Designing a minibinder for A-type ATP synthase subunit E

A tyrosine on a loop stands out in this binding site, whose other residues lie in helices. The target is A-type ATP synthase subunit E from a Candidatus Bathyarchaeota archaeon, possibly just one domain of it. All structures and changes in binding here come from computation, not experiment.

Target sequence: MFKNTSENRVKKIYDYIQEELNKQYSKIMLDAEEKAQEIISEATANAKSLYLEKIDEIKNEFNKIKNKSIAEAEFNAKQKILKQKNELIHSIFDCALSKLKQYITTDVYVKFLEKSLMEIALNTRSGKIEILLCDSDTIISENIIKALEEKINHKLNTDVSFIISQEKIRAAGGFIARCADGKISYNYTFEAILDRIKEPLRPVVSKILFE

Starting binder: DDDDDIRKELIKRFRKAAKALRKALKKMQKKGPSDGDEADAREALIEIIDVLVDMVFAAPSDDDDDDD

A model of the two together, with the target as the first chain:
């Protein structure tokens, strides 16, 4: 039984004052906490925004590198295909040259000489024609050349003189003819004839084989 | 005297053999190699080489003719 009425009144005033002070304190702390939450929330949003920006930058950088790498691979693949096409064409003509070399001991080769020398004789009509034979030529003799000279001069009504040179050439087959004291030279080597055939046919071979 | 006809025939042989080679190569590219397609390619290559040899012996004047 606490029957001190004056003590109860003082206590009520004290309690009222304390309650008001606590309300003011609580409001200050709630305002401070609310501002702190706003600062944390804004910092979190800013950090997330910066993170997403960095991801987009990395994505764009990666796509640039990827597109460059794809373009380089496509260029390299096209260059490799072109190289393989040229190697095949080159191999075909090398095989033809090797097969031509097999004919230098045959009658076909003597007929080739005859036809070639007839063309040269028609152009020169008269004079000395020096014939440079290949190192590997074993079948063409002075007797054969003299027989061809007589045949060609008779058939074409020319006055040419064929002379086999001591100078030899390095070729798979054929010959070089020097006329007009070396001012005019006819290259009838297999390599030269094949090169003259090759250039007009190269586009045709490429078009037919690879298109 | 019939050099132009010989050249035309050799060009026809060349085109035919080149087309046969392309056909065989395309089949092998799509379906993988087979014994028949490899034989077709080899035969076409041999014919191309033979035509080139015949061109050398038949037409050395093609570069010497200057009709232009």
């Amino acid at each position: 039984m606490f029957k001190n009425t004056s003590e109860n009144r003082v206590k009520k005033i004290y309690d009222y004052i304390q309650e008001e002070l606590n309300k003011q304190y609580s409001k200050i702390m709630l305002d401070a906490e609310e501002k702190a939450q706003e600062i944390i929330s804004e910092a979190t949003a800013n950090a997330k925004s910066l993170y997403l920006e960095k991801i987009d930058e990395i994505k764009n950088e990666f796509n640039k590198i990827k597109n460059k790498s794809i373009a380089e691979a496509e260029f390299n693949a096209k260059q490799k295909i072109l190289k393989q096409k040229n190697e095949l064409i080159h191999s075909i003509f090398d095989c033809a040259l090797s097969k031509l070399k097999q004919y230098i001991t045959t009658d076909v080769y003597v007929k080739f000489l005859e036809k070639s020398l007839m063309e040269i004789a028609l152009n020169t009509r008269s004079g000395k024609i020096e014939i440079l034979l290949c190192d590997s030529d074993t079948i063409i003799s002075e007797n054969i050349i003299k027989a061809l000279e007589e045949k060609i001069n008779h058939k074409l009504n020319t006055d040419v003189s064929f002379i086999i040179s001591q100078e030899k050439i390095r070729a798979a087959g054929g010959f070089i003819a020097r006329c007009a004291d070396g001012k005019i030279s006819y290259n009838y080597t297999f390599e030269a004839i094949l090169d003259r055939i090759k250039e007009p046919l190269r586009p045709v071979v490429s078009k037919i084989l690879f298109e | 005297d019939d050099d132009d006809d010989i050249r035309k025939e050799l060009i026809k042989r060349f085109r035919k053999a080149a087309k046969a080679l392309r056909k065989a190569l395309k089949k092998m590219q799509k379906k993988g190699p087979s014994d028949g397609d490899e034989a077709d390619a080899r035969e076409a290559l041999i014919e191309i080489i033979d035509v080139l040899v015949d061109m050398v012996f038949a037409a050395p004047s093609d570069d010497d003719d200057d009709d232009d």

The binder has 68 residues, and every higher number below belongs to the target, including that tyrosine, Y188. Binder helix 1 lies along target residues L201 to L209, while helix 2 runs from I92 toward F190 and ends in an acidic tail. Each variant is compared with the parent sequence, meaning the best design so far.

1. Problem: What happens with R15->V + V53->L, one mutation in each helix? Solution: Predicted binding is weaker, so the parent stays. V15 still touches the target's I208, and L53 adds A96 to its neighbours K99, L100 and Y103, but binder R22 loses its packing against I208. The larger leucine may shift the fit, though either mutation could be responsible.

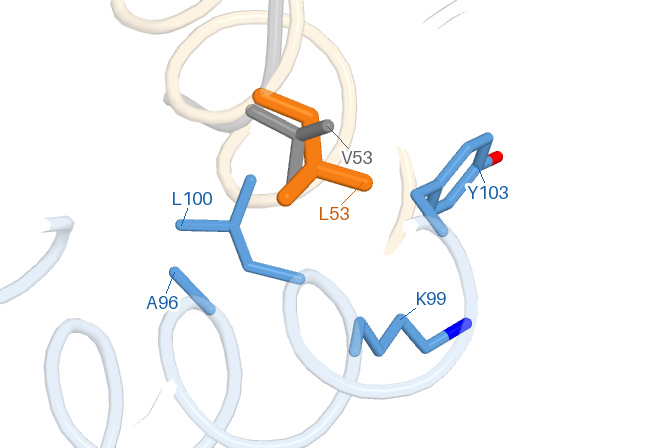
V53->L beside target A96, K99, L100 and Y103, with the old side chain gray, the new one orange and target residues blue. The close-ups each come from a single predicted structure, whose polar contacts are dashed; the text follows the consensus of the predictions, so the two can differ.

2. Problem: How does F14->L + L45->M + V53->S + D64->N fare? Solution: Predicted binding is far weaker, and the binder cannot be placed reliably. In the parent, F14 covers the target's L201 and V205, L45 meets I92, and tail residue D64 has no steady partner. Shrinking F14 and putting polar serine against L100 are plausible costs, but neither is tested alone.

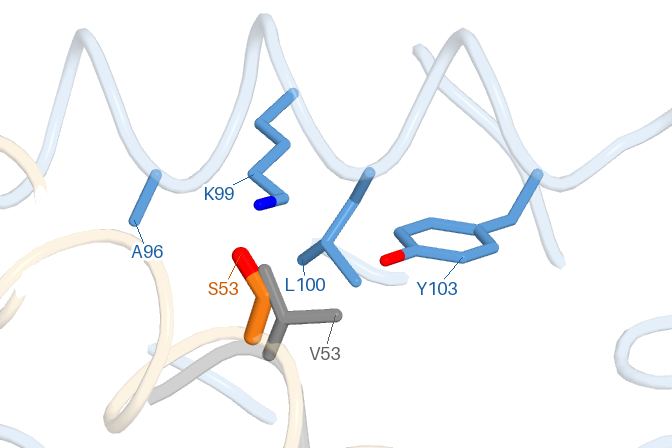
V53->S with target A96, K99, L100 and Y103.

3. Problem: Does L21->I, an exchange of isomers in helix 1, matter? Solution: It does, giving weaker predicted binding. Both side chains touch the target's L209, but neighbouring R22 loses its hydrogen bond to the I208 backbone. Isoleucine branches closer to the main chain and suits helices less well, which may disturb the local fit.

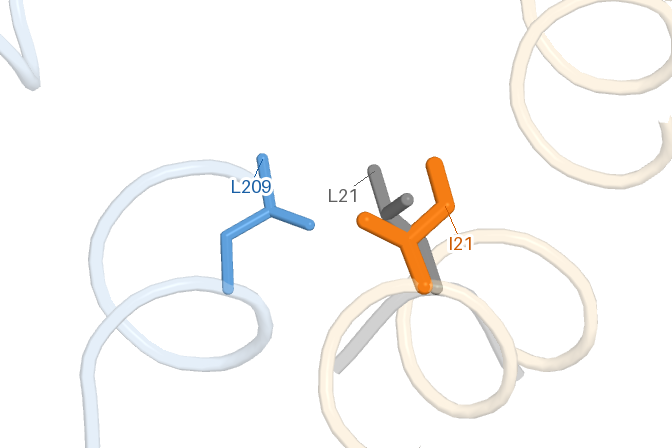
L21->I next to target L209.

4. Problem: What follows from L25->R in helix 1 + D64->I in the tail? Solution: Predicted binding is stronger, and this variant becomes the parent. Neither old residue has a steady partner, whereas R25 grazes the target's L209 and F210, and I64 rests against N123. Binder P60 gains a backbone hydrogen bond to R196, while I49 loses K99. A hydrophobic residue may help settle the tail, although the mutations share the credit.

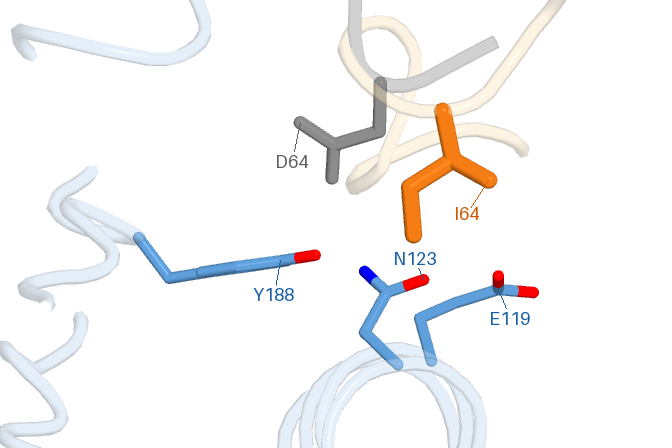
D64->I near target E119, N123 and Y188.

5. Problem: What does D62->G do in the tail? Solution: Predicted binding is essentially unchanged, and the mutation is not kept. The aspartate has no steady contact, and glycine only brushes the target's I193, R196 and I197. This side chain apparently contributes little.

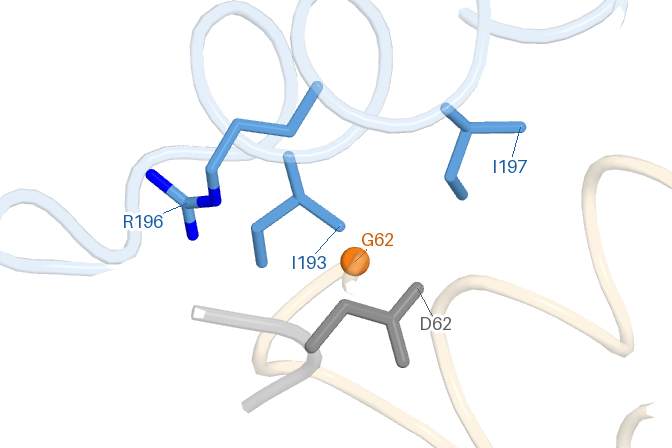
D62->G with target I193, R196 and I197.

6. Problem: What is the effect of A18->L in helix 1? Solution: The result is stronger predicted binding and a new parent. Alanine reaches only the target's I208, while leucine spans V204, V205, I208 and L209, probably filling space over this hydrophobic patch. Elsewhere, binder I49 regains K99, P60 meets I193, and S61 hydrogen-bonds to E119. With a single mutation, the gain can be assigned to leucine.

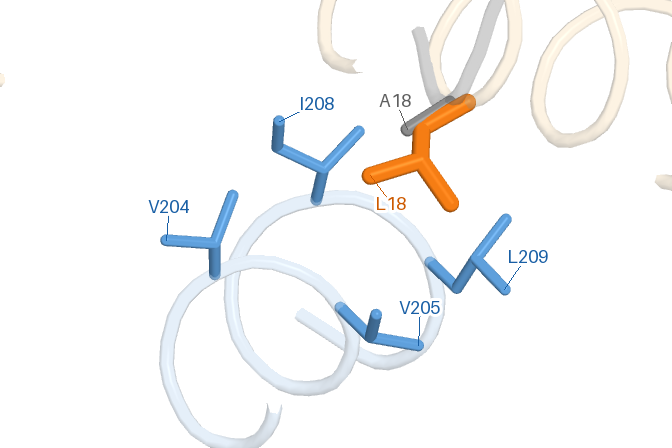
A18->L among target V204, V205, I208 and L209.

7. Problem: How does helix 2 respond to V56->E + F57->M? Solution: Predicted binding becomes much weaker, with no dependable bound arrangement. The parent's V56 nestles among target L100, F190, I193 and L194, and F57 among L100, Y103, V108, F112 and F190. Burying glutamate there would strip water from a charge, and methionine lacks the broad ring face. Either could account for the loss.

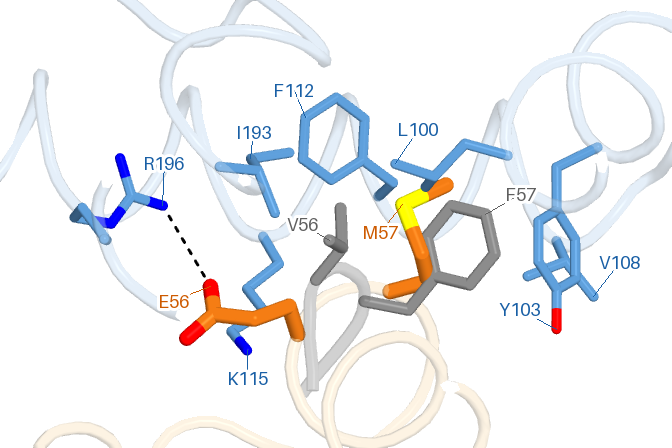
V56->E + F57->M with target residues including L100, Y103, F112 and I193.

8. Problem: What comes of D3->S + L18->V + L21->N + D68->K? Solution: This variant is weaker in predicted binding and is dropped. S3 gives up a salt bridge to the target's K115, V18 no longer reaches V204 or V205, and polar N21 sits against hydrophobic L209. K68 loses a faint contact with K207, and binder P60 and S61 lose contacts too. A need for reach at position 18 would fit both this variant and variant 6, though it is not isolated here.

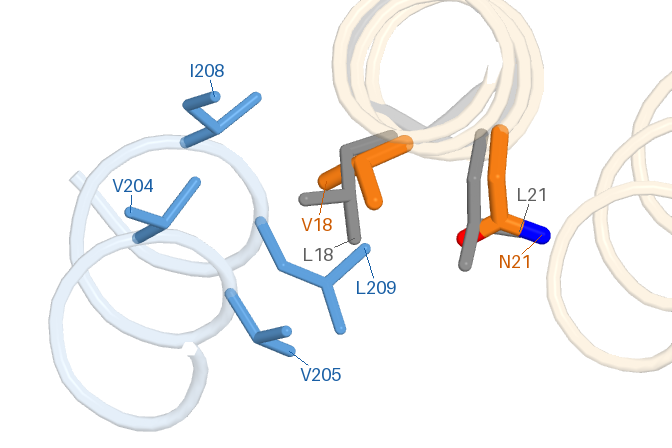
L18->V + L21->N facing target V204, V205, I208 and L209.

9. Problem: What about I48->K in helix 2? Solution: Predicted binding is far weaker, and the binder's position becomes uncertain. I48 makes only glancing contact with the target's I92, so the contacts do not explain so large a loss. Lysine may bring charge too near the hydrophobic interface or upset packing between the binder's own helices.

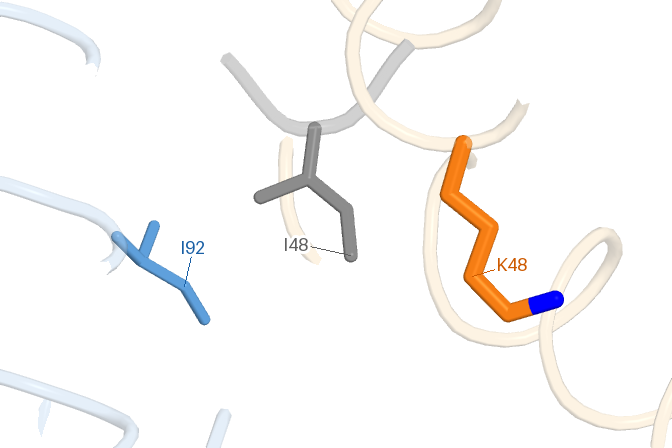
I48->K, overlaid on the parent's pose, near target I92.

10. Problem: How does R15->K in helix 1 + D66->P in the tail compare? Solution: Predicted binding holds about level, so the parent stays. Lysine, also long and positive, keeps arginine's contacts with target V204 and I208. P66 retains V204 and adds P200, which binder I64 now touches too. F14 loses V204 and L45 loses I92, so gains and losses may cancel.

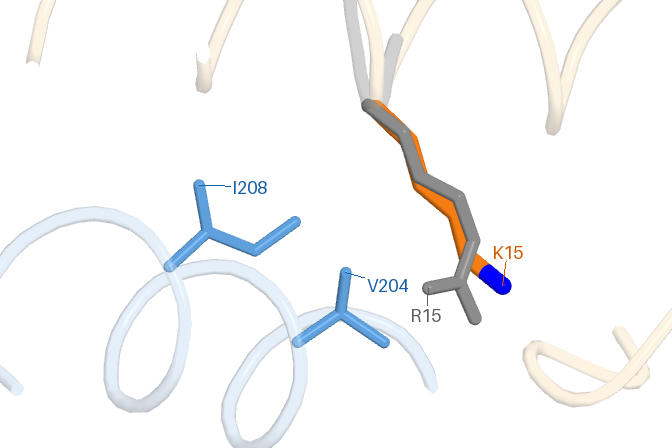
R15->K beside target V204 and I208.

11. Problem: What results from D37->L + M55->L in helix 2, together with D62->G + D66->P in the tail? Solution: Stronger predicted binding makes this the new parent. Position 37 stays out of steady contact, and L55 keeps the target's I197 but loses L201. G62 skims R196 and I197, while position 66 moves from V204 to P200. Binder S61 gains a backbone hydrogen bond to R196 and V53 meets A96. However, R22 and A58 lose hydrogen bonds, I49 loses K99, and R7 approaches the like-charged K115. These mixed changes offer no clear explanation. The tail mutations made little difference in earlier variants, which hints at L37, L55 or the combination.

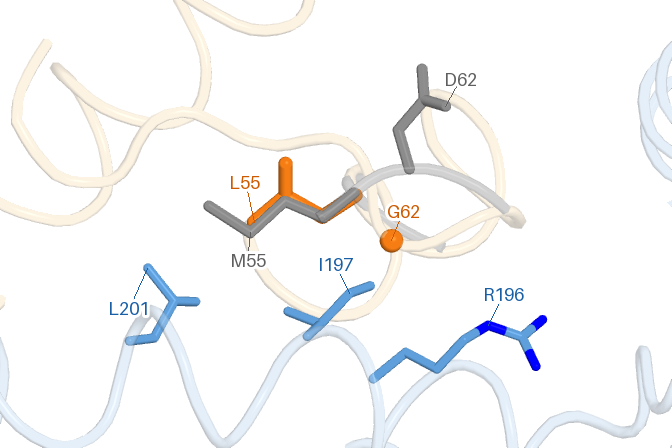
M55->L + D62->G near target R196, I197 and L201.

12. Problem: What does A58->V change at the end of helix 2? Solution: Predicted binding hardly moves, and alanine is retained. A slight touch on the target's K115 becomes a backbone hydrogen bond, binder R22 recovers its bond to I208, and R7 moves away from K115. Changes that look favourable need not add up to a predicted gain.

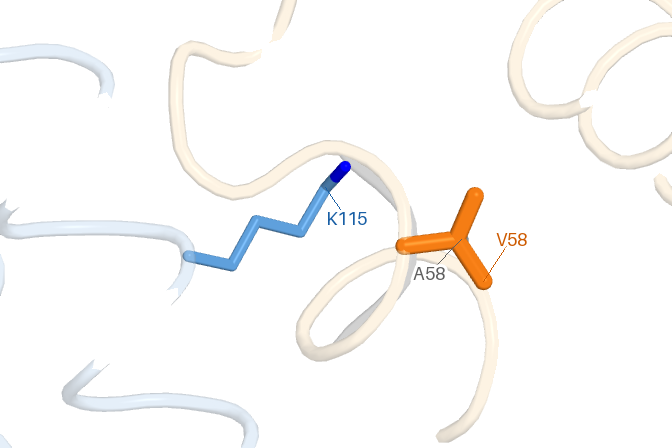
A58->V next to target K115.

13. Problem: Where does F14->Y + F57->N, replacing a phenylalanine in each helix, lead? Solution: It leads to much weaker predicted binding and no trustworthy placement. Tyrosine adds a hydroxyl where F14 meets the target's L201, V204 and V205. Small, polar asparagine could hardly fill the pocket that F57 occupies between L100, Y103, V108, F112 and F190. That seems the likelier cause, but the pair is not separated.

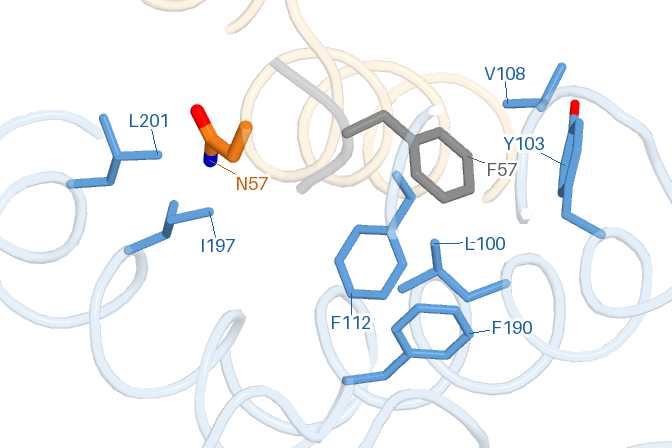
F57->N, overlaid on the parent's pose, with target residues including L100, Y103, F112 and F190.

14. Problem: How does I11->L + L52->Y + V56->W + P60->A turn out? Solution: Predicted binding is far weaker, and no convincing complex emerges. In the parent, I11 just reaches the target's L201, L52 sits against F93 and A96, and P60 touches F112, K115, Y188 and I193. Large rings at 52 and 56 may crowd the interface, while alanine gives up proline's rigidity. The individual costs remain unknown.

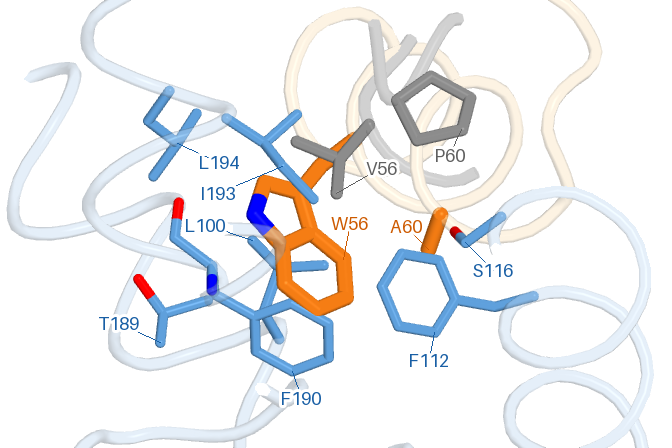
V56->W + P60->A, overlaid on the parent's pose, with target residues including L100, F112, F190 and I193.

15. Problem: What is the outcome of I49->V + D50->W + F57->W + S61->R, in and just after helix 2? Solution: Predicted binding is about the same, and the parent stands. V49 keeps the target's C95 and A96, and W57 keeps all of phenylalanine's partners, suggesting room for a larger aromatic ring. W50 trades a salt bridge with K99 for packing against K99 and Y103, while R61 forms a salt bridge with E119. Binder I48 and L52 settle against I92 and R22 bonds to I208 again, but V53 loses Y103. Individual effects may offset one another.

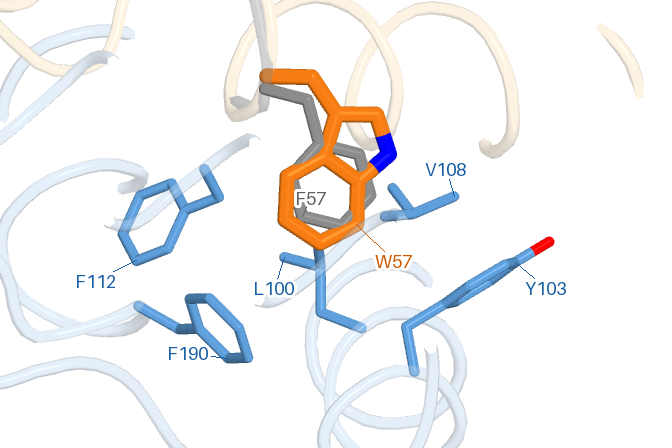
F57->W among target L100, Y103, V108, F112 and F190.

16. Problem: What does I46->R do in helix 2? Solution: There is no appreciable change in predicted binding, so it is not adopted. Neither side chain steadily contacts the target, although binder R22 regains its hydrogen bond to I208. Position 46 probably faces solvent, where charge is easily accommodated.

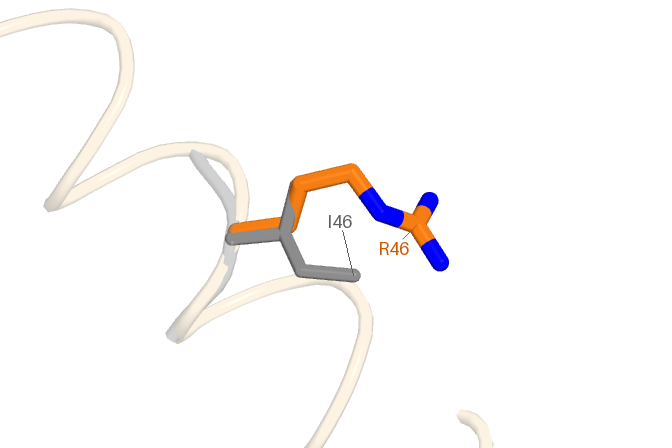
I46->R, with no target residue close enough to be drawn.

The best design is variant 11, which carries A18->L + L25->R + D37->L + M55->L + D62->G + D64->I + D66->P. Its modelled interface is confident, and its predicted binding is far stronger than at the start.

Final binder: DDDDDIRKELIKRFRKALKALRKARKKMQKKGPSDGLEADAREALIEIIDVLVDLVFAAPSGDIDPDD

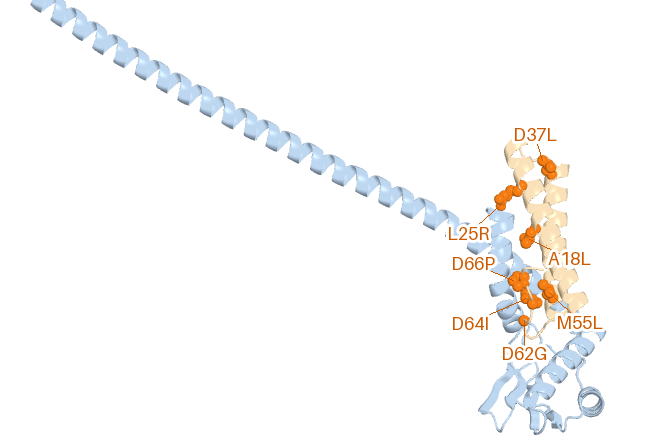
The final complex, with the target pale blue, the binder pale orange and side chains that differ from the start as orange spheres.

The predictions favor hydrophobic coverage of two target surfaces. Along L201 to L209, the clearest preference is for leucine at binder position 18, supported by F14 and by leucine over isoleucine at 21. In the groove around target L100, F112 and F190, they favor compact nonpolar residues at 52, 53 and 56 and an aromatic ring at 57, although this evidence comes from combined mutations.

Beyond helix 2, the favored design sets P60 against the target's Y188 and has fewer aspartates in its tail, with I64 now lying on I197, P200 and L201. Polar contacts line the edges: binder D3 pairs with K115, D50 with K99, and R25 with the L209 backbone. The predictions argue against lysine at 48 and, less directly, against polar residues at 53, 56 or 57 and bulky rings at 52 or 56.